# Shaping a nanobody against a Marinobacter TPR repeat protein

The target is a TPR repeat protein from Marinobacter, or possibly one domain of it. The binder, a 121-residue nanobody, addresses a site made of helices and neighbouring loops.

Target sequence: MVHRFRPSWLSGLLVLLWLTGCAGPSVTPEAHPKPEPDPVKAAELAEQGKAAWDSGEADQAIEDWTQAVRLNPADATTINNLALALADRHDYEAAADFLKQGIAESPGVPELHYNLAVISELYLLDLKTALSQYRAYEALSTEEDADVAGWIADLKRRLEE

Starting nanobody: QVQLVESGGGLVQAGGSLRLSCAASGFTFSNHAMHWYRQAPGKEREWVAAISGDGSKIHYADSVKGRFTISRDNAKNTVYLQMNSLKPEDTAVYYCNVMILPAGGERKSYWGQGTQVTVSA

Predicted structure:
């Protein structure tokens, strides 16, 4: 019943079935190419980041996860882990920015909304973002959350009447 | 063990001023937003003001805006509430508050014991 900052460490359930045949590099000789998504490399970087984090190498974890998210922006779990690591070193604006990017790619993942709401309320004092993101979390959740409902009621009083 | 200790309350005439302090320990003070709340007799606790960890963002309840000023001194781990132009309706116990999200844990809210402010007509 108690709500937590959601550590999104999936217990290593890795969907390993990448059914691509030959994954060659993308080449665009006439313009500076945008980075091509590379979900195999992204998964490797996500695992490296987790290992670095688990061994106390927070800066390395953040570096690996930042690259992983660049190569697979739809990996909401890695985005969430990256945001939590940034918040742990007090880089709250960067954490919020990555969460917003994650929500743009994966708007139906409740944890992204919850964590953006918590960071916004507790650290950034961006109370309007906090309220909207707690409401989004509530709308996506299948179970009632009495703590979040109370936080929404308090934010409504603080912002308007 | 998070500790918040408010001080500076007392009895003051309407129109007067008081400055509240909250000494904080047991967490990295400069990383956390700090809040003041108050509770008048027979009423629910209401939020008064908040200040971000670096002091760059400040919010006030409409009922105190322009009269109260929140500030912090991160070298002294202390948050302040300067209360000017006090009114009888400001009479309440004033509480210092911090909300903390520990790594891998649950969001928790911590409160001081409060300091009484009484504003006589």
């Amino acid at each position: 019943m108690v709500h937590r900052f959601r550590p999104s460490w999936l217990s290593g359930l890795l969907v390993l079935l990448w059914l691509t045949g030959c994954a060659g590099p993308s080449v665009t000789p006439e313009a500076h190419p945008k980075p091509e998504p590379d979900p195999v490399k992204a998964a490797e970087l996500a695992e490296q980041g987790k290992a670095a984090w688990d061994s106390g190498e927070a800066d390395q974890a953040i570096e690996d996860w930042t690259q992983a998210v660049r190569l697979n922006p739809a990996d909401a779990t890695t985005i969430n882990n990256l945001a939590l690591a940034l918040a742990d070193r007090h880089d709250y604006e960067a954490a919020a920015d990555f969460l917003k990017q994650g929500i743009a790619e994966s708007p139906g993942v409740p944890e992204l909304h919850y964590n953006l709401a918590v960071i916004s309320e507790l650290y950034l004092l961006d109370l309007k973002t906090a309220l909207s993101q707690y409401r989004a979390y509530e709308a996506l959740s299948t179970e009632e959350d009495a703590d979040v409902a109370g936080w929404i009621a308090d934010l409504k009083r603080r912002l308007e009447e | 063990q998070v500790q918040l200790v408010e001080s500076g309350g007392g009895l003051v005439q309407a129109g007067g001023s008081l400055r509240l302090s909250c000494a904080a320990s047991g967490f990295t003070f400069s990383n956390h937003a700090m809040h003041w709340y108050r509770q008048a007799p027979g009423k629910e606790r209401e939020w008064v003001a908040a200040i971000s960890g670096d002091g760059s963002k400040i919010h006030y309840a409409d009922s105190v805006k322009g009269r109260f000023t929140i500030s912090r001194d991160n070298a002294k781990n202390t948050v302040y509430l300067q209360m000017n132009s006090l009114k009888p309706e400001d009479t309440a116990v004033y509480y210092c508050n911090v909300m903390i999200l520990p790594a891998g844990g649950e969001r928790k809210s911590y409160w001081g014991q409060g300091t009484q402010v009484t504003v006589s007509a």

Residues are numbered sequentially along each chain, with no antibody numbering scheme. At the start, the nanobody's three binding loops, CDR1 to CDR3, gather around the target's Glu121 to Leu125, a stretch rich in hydrophobic side chains. Every structure and outcome here is a computed prediction, untested in the laboratory.

## 1. What does N31V do in CDR1?

With N31V, the nanobody is predicted to bind better, and this becomes the running best. Its Asn31 lies against the target's His90, hydrogen-bonding to it and making a backbone hydrogen bond with Tyr92. Valine gives up those bonds and packs against both rings. Hydrogen bonds must compete with water, so nonpolar contact may be the better bargain here.

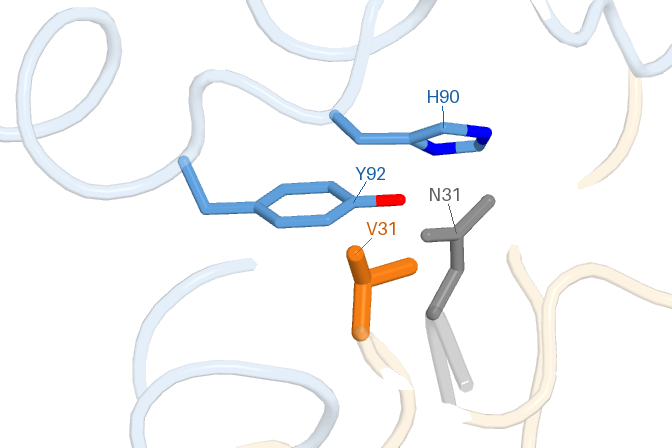
N31V beside the target's His90 and Tyr92, with the old side chain gray, the new one orange and target residues blue. Here and below, any dashes link polar atoms that lie close in one sampled model; the description keeps to bonds found in a majority of the models.

## 2. How does G104L fare in CDR3?

G104L underperforms the running best in silico and is dropped. The binder's Gly104 has no consistent contact, and leucine only grazes the target's Trp53 and Leu84. The contacts do not explain the decline, though the loop may miss glycine's backbone freedom.

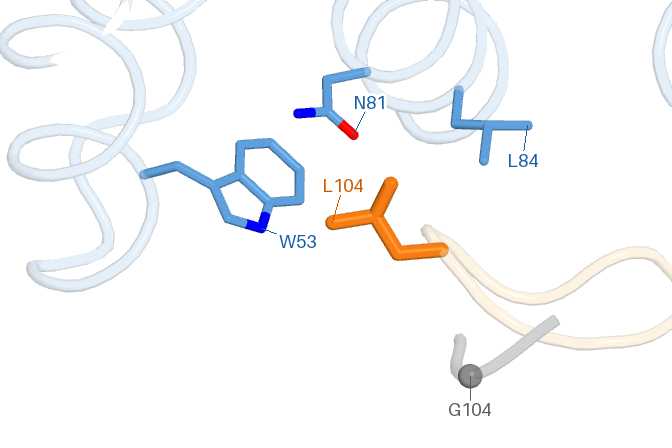
G104L near the target's Trp53, Asn81 and Leu84, with the old binder overlaid on the new pose.

## 3. What follows from K57R in CDR2?

K57R leaves predicted affinity about level, so the running best stands. Lysine and arginine both rest against the target's Leu125. The positive charge is preserved, and arginine's broader tip finds no new partner.

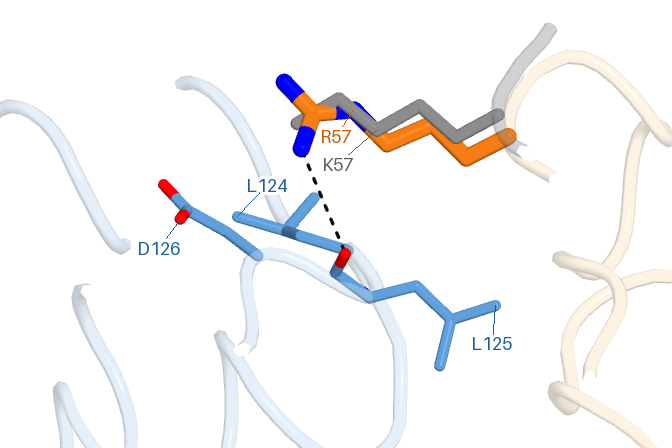
K57R beside the target's Leu124, Leu125 and Asp126.

## 4. What happens with R107P in CDR3?

Predicted affinity falls steeply with R107P, and the mutation is discarded. The binder's Arg107 forms a salt bridge with the target's Glu121 and lies against Leu122 and Trp151. The proline variant yields no reliable bound structure. Proline removes both charge and reach while constraining the backbone, and any of these could matter.

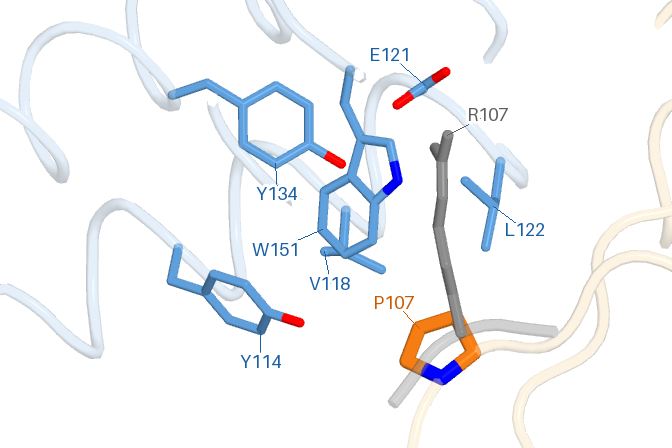
R107P overlaid on the earlier pose, near the target's Glu121, Leu122, Tyr134 and Trp151.

## 5. What do A33P+K57R do together?

A33P+K57R outperforms the running best in silico, and both mutations are carried forward. In CDR1, Ala33 touches only the target's Leu125, whereas proline's compact ring meets Leu122, Tyr123 and Leu125. In CDR2, Arg57 extends beyond lysine's contact with Leu125: it forms a salt bridge with Glu93, hydrogen-bonds to the backbone of Leu124, and packs against Leu124 and Asp126.

The pose shifts too. The binder's His32 loses its packing on Tyr123, while its Leu101 gains Leu122 at the cost of Val118 and a backbone hydrogen bond to Tyr123. Since K57R alone makes little difference, proline probably matters, perhaps by seating the nanobody where arginine becomes useful. A33P is not tried alone, however.

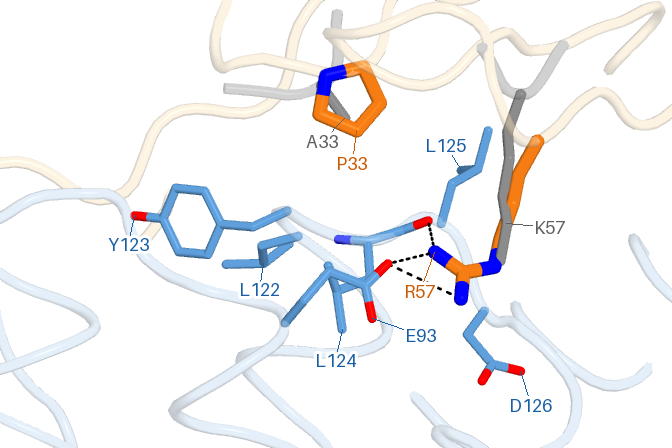
A33P+K57R with the target's Glu93 and Leu122 through Asp126.

## 6. What is the effect of L101V in CDR3?

The L101V variant is predicted to bind worse and is set aside. The binder's Leu101 spans the target's Phe5 and Leu122, but valine, a carbon shorter, keeps only Phe5. Although the binder's His32 regains Tyr123, that apparently does not make up for the lost reach.

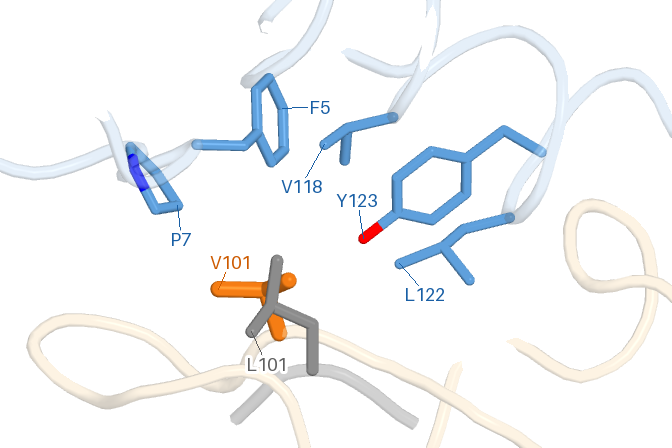
L101V among the target's Phe5, Val118, Leu122 and Tyr123.

## 7. How does R107W compare?

R107W underperforms by a wide margin in silico, so Arg107 stays. In the running best, this arginine pairs with the target's Glu121, hydrogen-bonds to Tyr134, and leans on Leu122 and Trp151. With tryptophan, no dependable pose emerges. A large, rigid ring seems a poor substitute for a flexible chain with a charged tip.

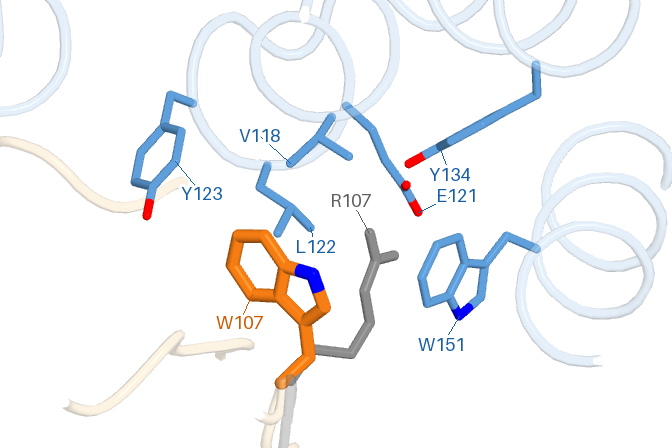
R107W overlaid on the earlier pose, near the target's Glu121, Leu122, Tyr134 and Trp151.

## 8. What does S52R bring to CDR2?

Predicted affinity rises with S52R, which joins the running best. The binder's Ser52 touches only the target's Leu125. Arginine lies along both Leu124 and Leu125 and forms a salt bridge with Glu93, which the binder's Arg57 relinquishes. Because the bridge merely changes hands, the gain may come from added packing or a better-placed charge.

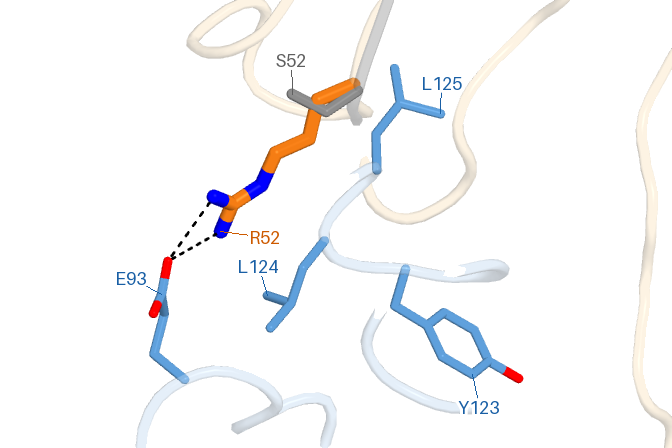
S52R beside the target's Glu93, Tyr123, Leu124 and Leu125.

## 9. Where does R107N lead?

With R107N, the nanobody is predicted to bind far worse, and the running best is unchanged. Arginine's bridge to the target's Glu121 and its packing on Leu122 and Trp151 give way to an asparagine hydrogen bond with Tyr123. The pose moves: the binder's Glu106 pairs with the target's Arg4, and framework Asp62 loses a backbone hydrogen bond to Glu160. Like proline and tryptophan, asparagine lacks a long, positively charged side chain, which suggests that this is what the position needs.

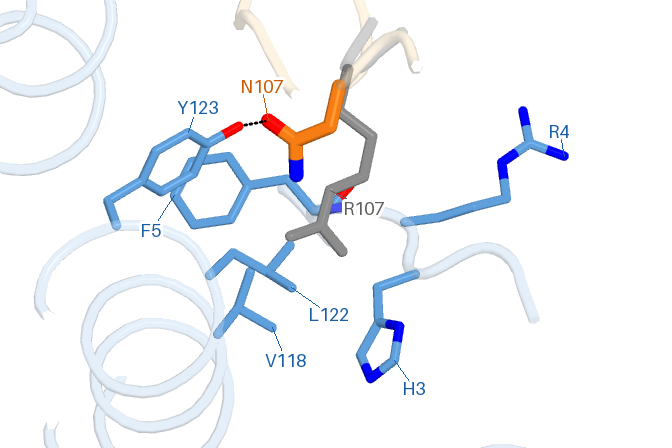
R107N near the target's Arg4, Phe5, Leu122 and Tyr123, with the old binder overlaid on the new pose.

## 10. What comes of R52D?

R52D sends predicted affinity sharply down and is not kept. Aspartate retains the target's Leu125 but loses arginine's contact with Leu124 and its bridge to Glu93. Elsewhere, the binder's Val31 gains Tyr92, its Arg57 trades packing on Asp126 for Leu124, and its Leu101 slips off Leu122. Serine is also short yet is tolerated here, so a negative charge near Glu93 is the likely additional burden.

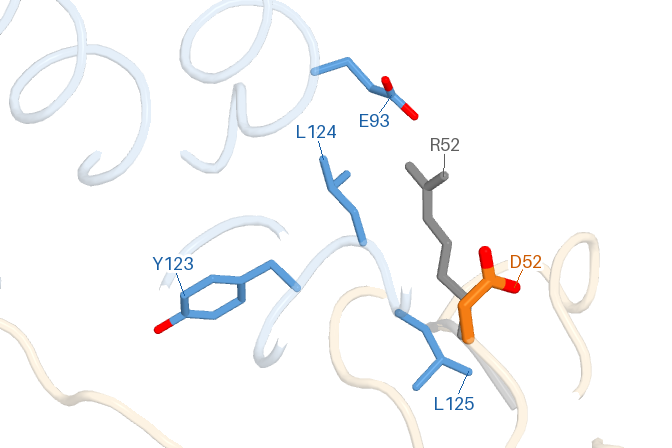
R52D beside the target's Glu93, Tyr123, Leu124 and Leu125.

## 11. What does P33R do in CDR1?

The P33R variant is predicted to bind much worse, so proline remains. Pro33 nestles against the target's Leu122, Tyr123 and Leu125, while the arginine variant cannot be placed with confidence. Alanine and proline both fit, suggesting a tight, nonpolar space ill suited to a long, charged side chain.

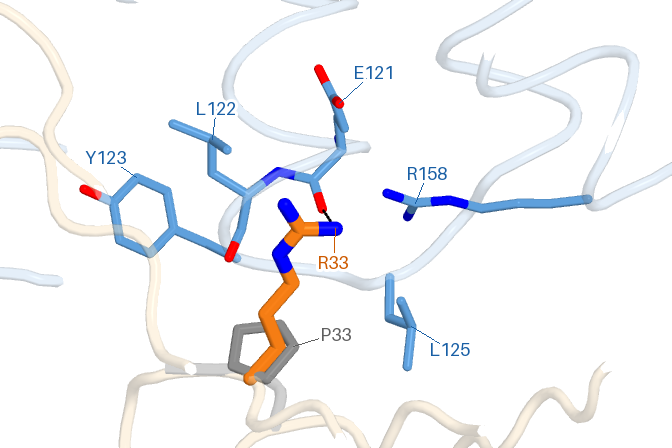
P33R with the target's Glu121, Leu122, Tyr123, Leu125 and Arg158.

## 12. How does the pair R52E+R107S fare?

In silico, R52E+R107S greatly underperforms the running best, and neither mutation is retained. The two arginines supply the salt bridges to the target's Glu93 and Glu121, along with packing on the nearby leucines and Trp151. Replacing both leaves no trustworthy pose. The result agrees with earlier rounds at each position, but the loss cannot be divided between the mutations.

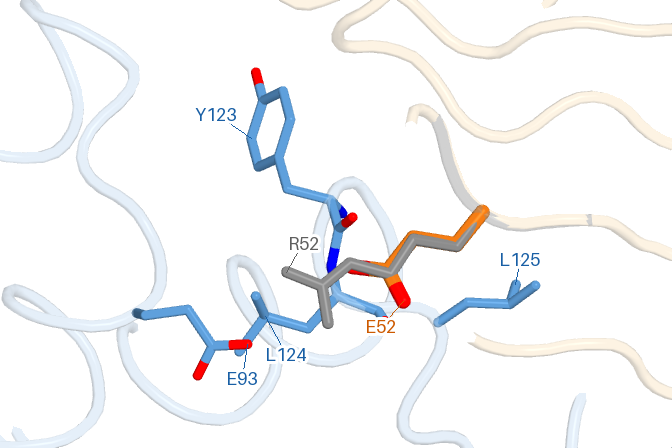
R52E overlaid on the earlier pose, near the target's Glu93, Tyr123, Leu124 and Leu125.

## 13. What changes with R57Y?

Predicted affinity falls a long way with R57Y, and Arg57 is kept. Arginine hydrogen-bonds to the backbone of the target's Leu124 and packs on Leu125 and Asp126; tyrosine holds only Leu125. The binder's His59 also loses its hydrogen bond to the Leu125 backbone and its contact with Leu127. Its Asp62 loses the bond to Glu160, and its Glu106 ends up near the like-charged Asp147. Lysine and arginine both serve at position 57, so a stiff, neutral ring may be what unsettles this region.

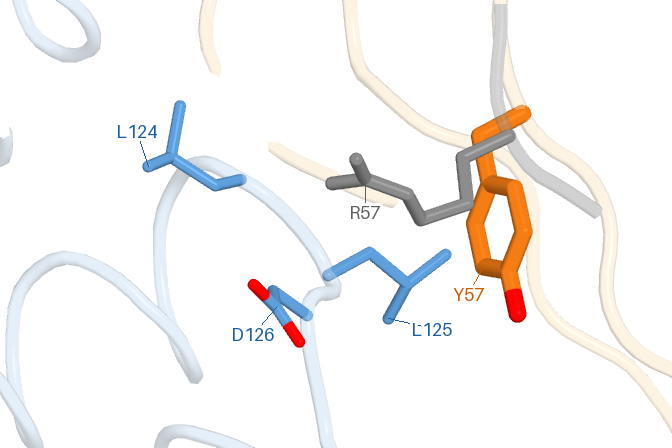
R57Y beside the target's Leu124, Leu125 and Asp126.

## 14. What do H32L+L101N do together?

H32L+L101N is predicted to bind worse, and both mutations are dropped. In CDR1, leucine packs on the target's Tyr123, which His32 only brushes. In CDR3, Asn101 keeps Leu122 and adds a backbone hydrogen bond with Tyr123, but loses leucine's contacts with Arg4 and Phe5. The pose shifts, and the binder's Asp62 loses its bond to Glu160. Reduced packing at position 101 is a plausible cause, although neither mutation is isolated.

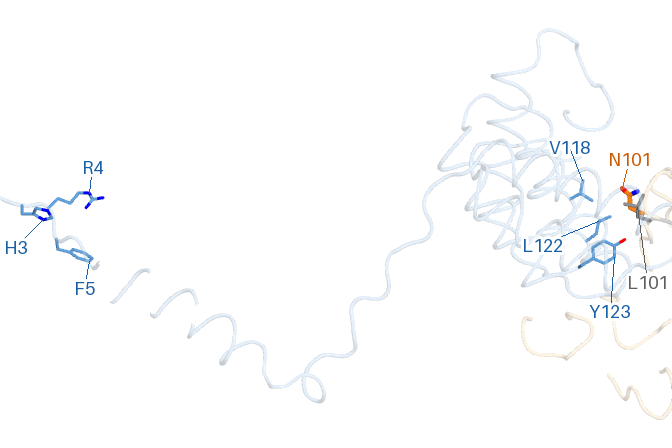
L101N near the target's Arg4, Phe5, Leu122 and Tyr123.

## 15. How does L101V behave with Arg52 in place?

L101V again underperforms in silico, leaving the running best as it is. The binder's Leu101 now packs against the target's Arg4, Phe5 and Leu122, whereas valine only skims Phe5, Leu122 and Tyr123. As in round 6, hydrophobic character seems insufficient without leucine's length.

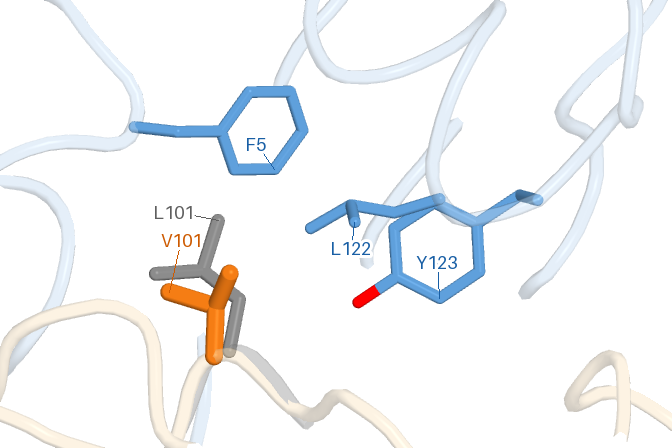
L101V near the target's Phe5, Leu122 and Tyr123, with the old binder overlaid on the new pose.

## Which design comes out ahead?

The overall best is the round 8 design, N31V+A33P+S52R+K57R. It is predicted to bind far better than the starting nanobody, and its interface is modelled with confidence.

Final nanobody: QVQLVESGGGLVQAGGSLRLSCAASGFTFSVHPMHWYRQAPGKEREWVAAIRGDGSRIHYADSVKGRFTISRDNAKNTVYLQMNSLKPEDTAVYYCNVMILPAGGERKSYWGQGTQVTVSA

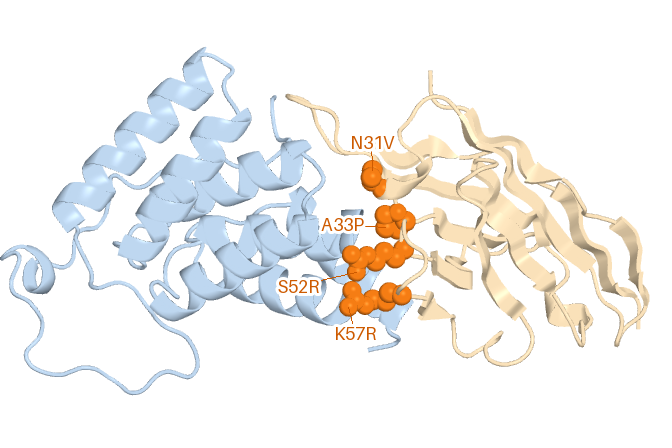
The final complex, with the target pale blue, the binder pale orange and side chains that differ from the start shown as orange spheres.

## What does this target want from a binder?

The predictions favor close packing around the target's Leu122 to Leu125, flanked by positive charges that reach Glu93 and Glu121. On the binder, Arg52 and Arg107 do both jobs, laying their long chains over hydrophobic residues and pairing their tips with the glutamates. Arg57 and His59 add hydrogen bonds to the target's backbone. Ala50, Met99 and framework Trp47 contribute packing but, like His59, are never varied.

Nonpolar positions appear to need the right size: valine at 31 against the target's His90, a compact residue such as proline at 33, and leucine at 101 to span Phe5 and Leu122. The predictions weigh most heavily against replacing Arg107, or placing an acid at 52, arginine at 33 or tyrosine at 57. Less strongly, they argue against shortening Leu101 or exchanging Gly104 for leucine.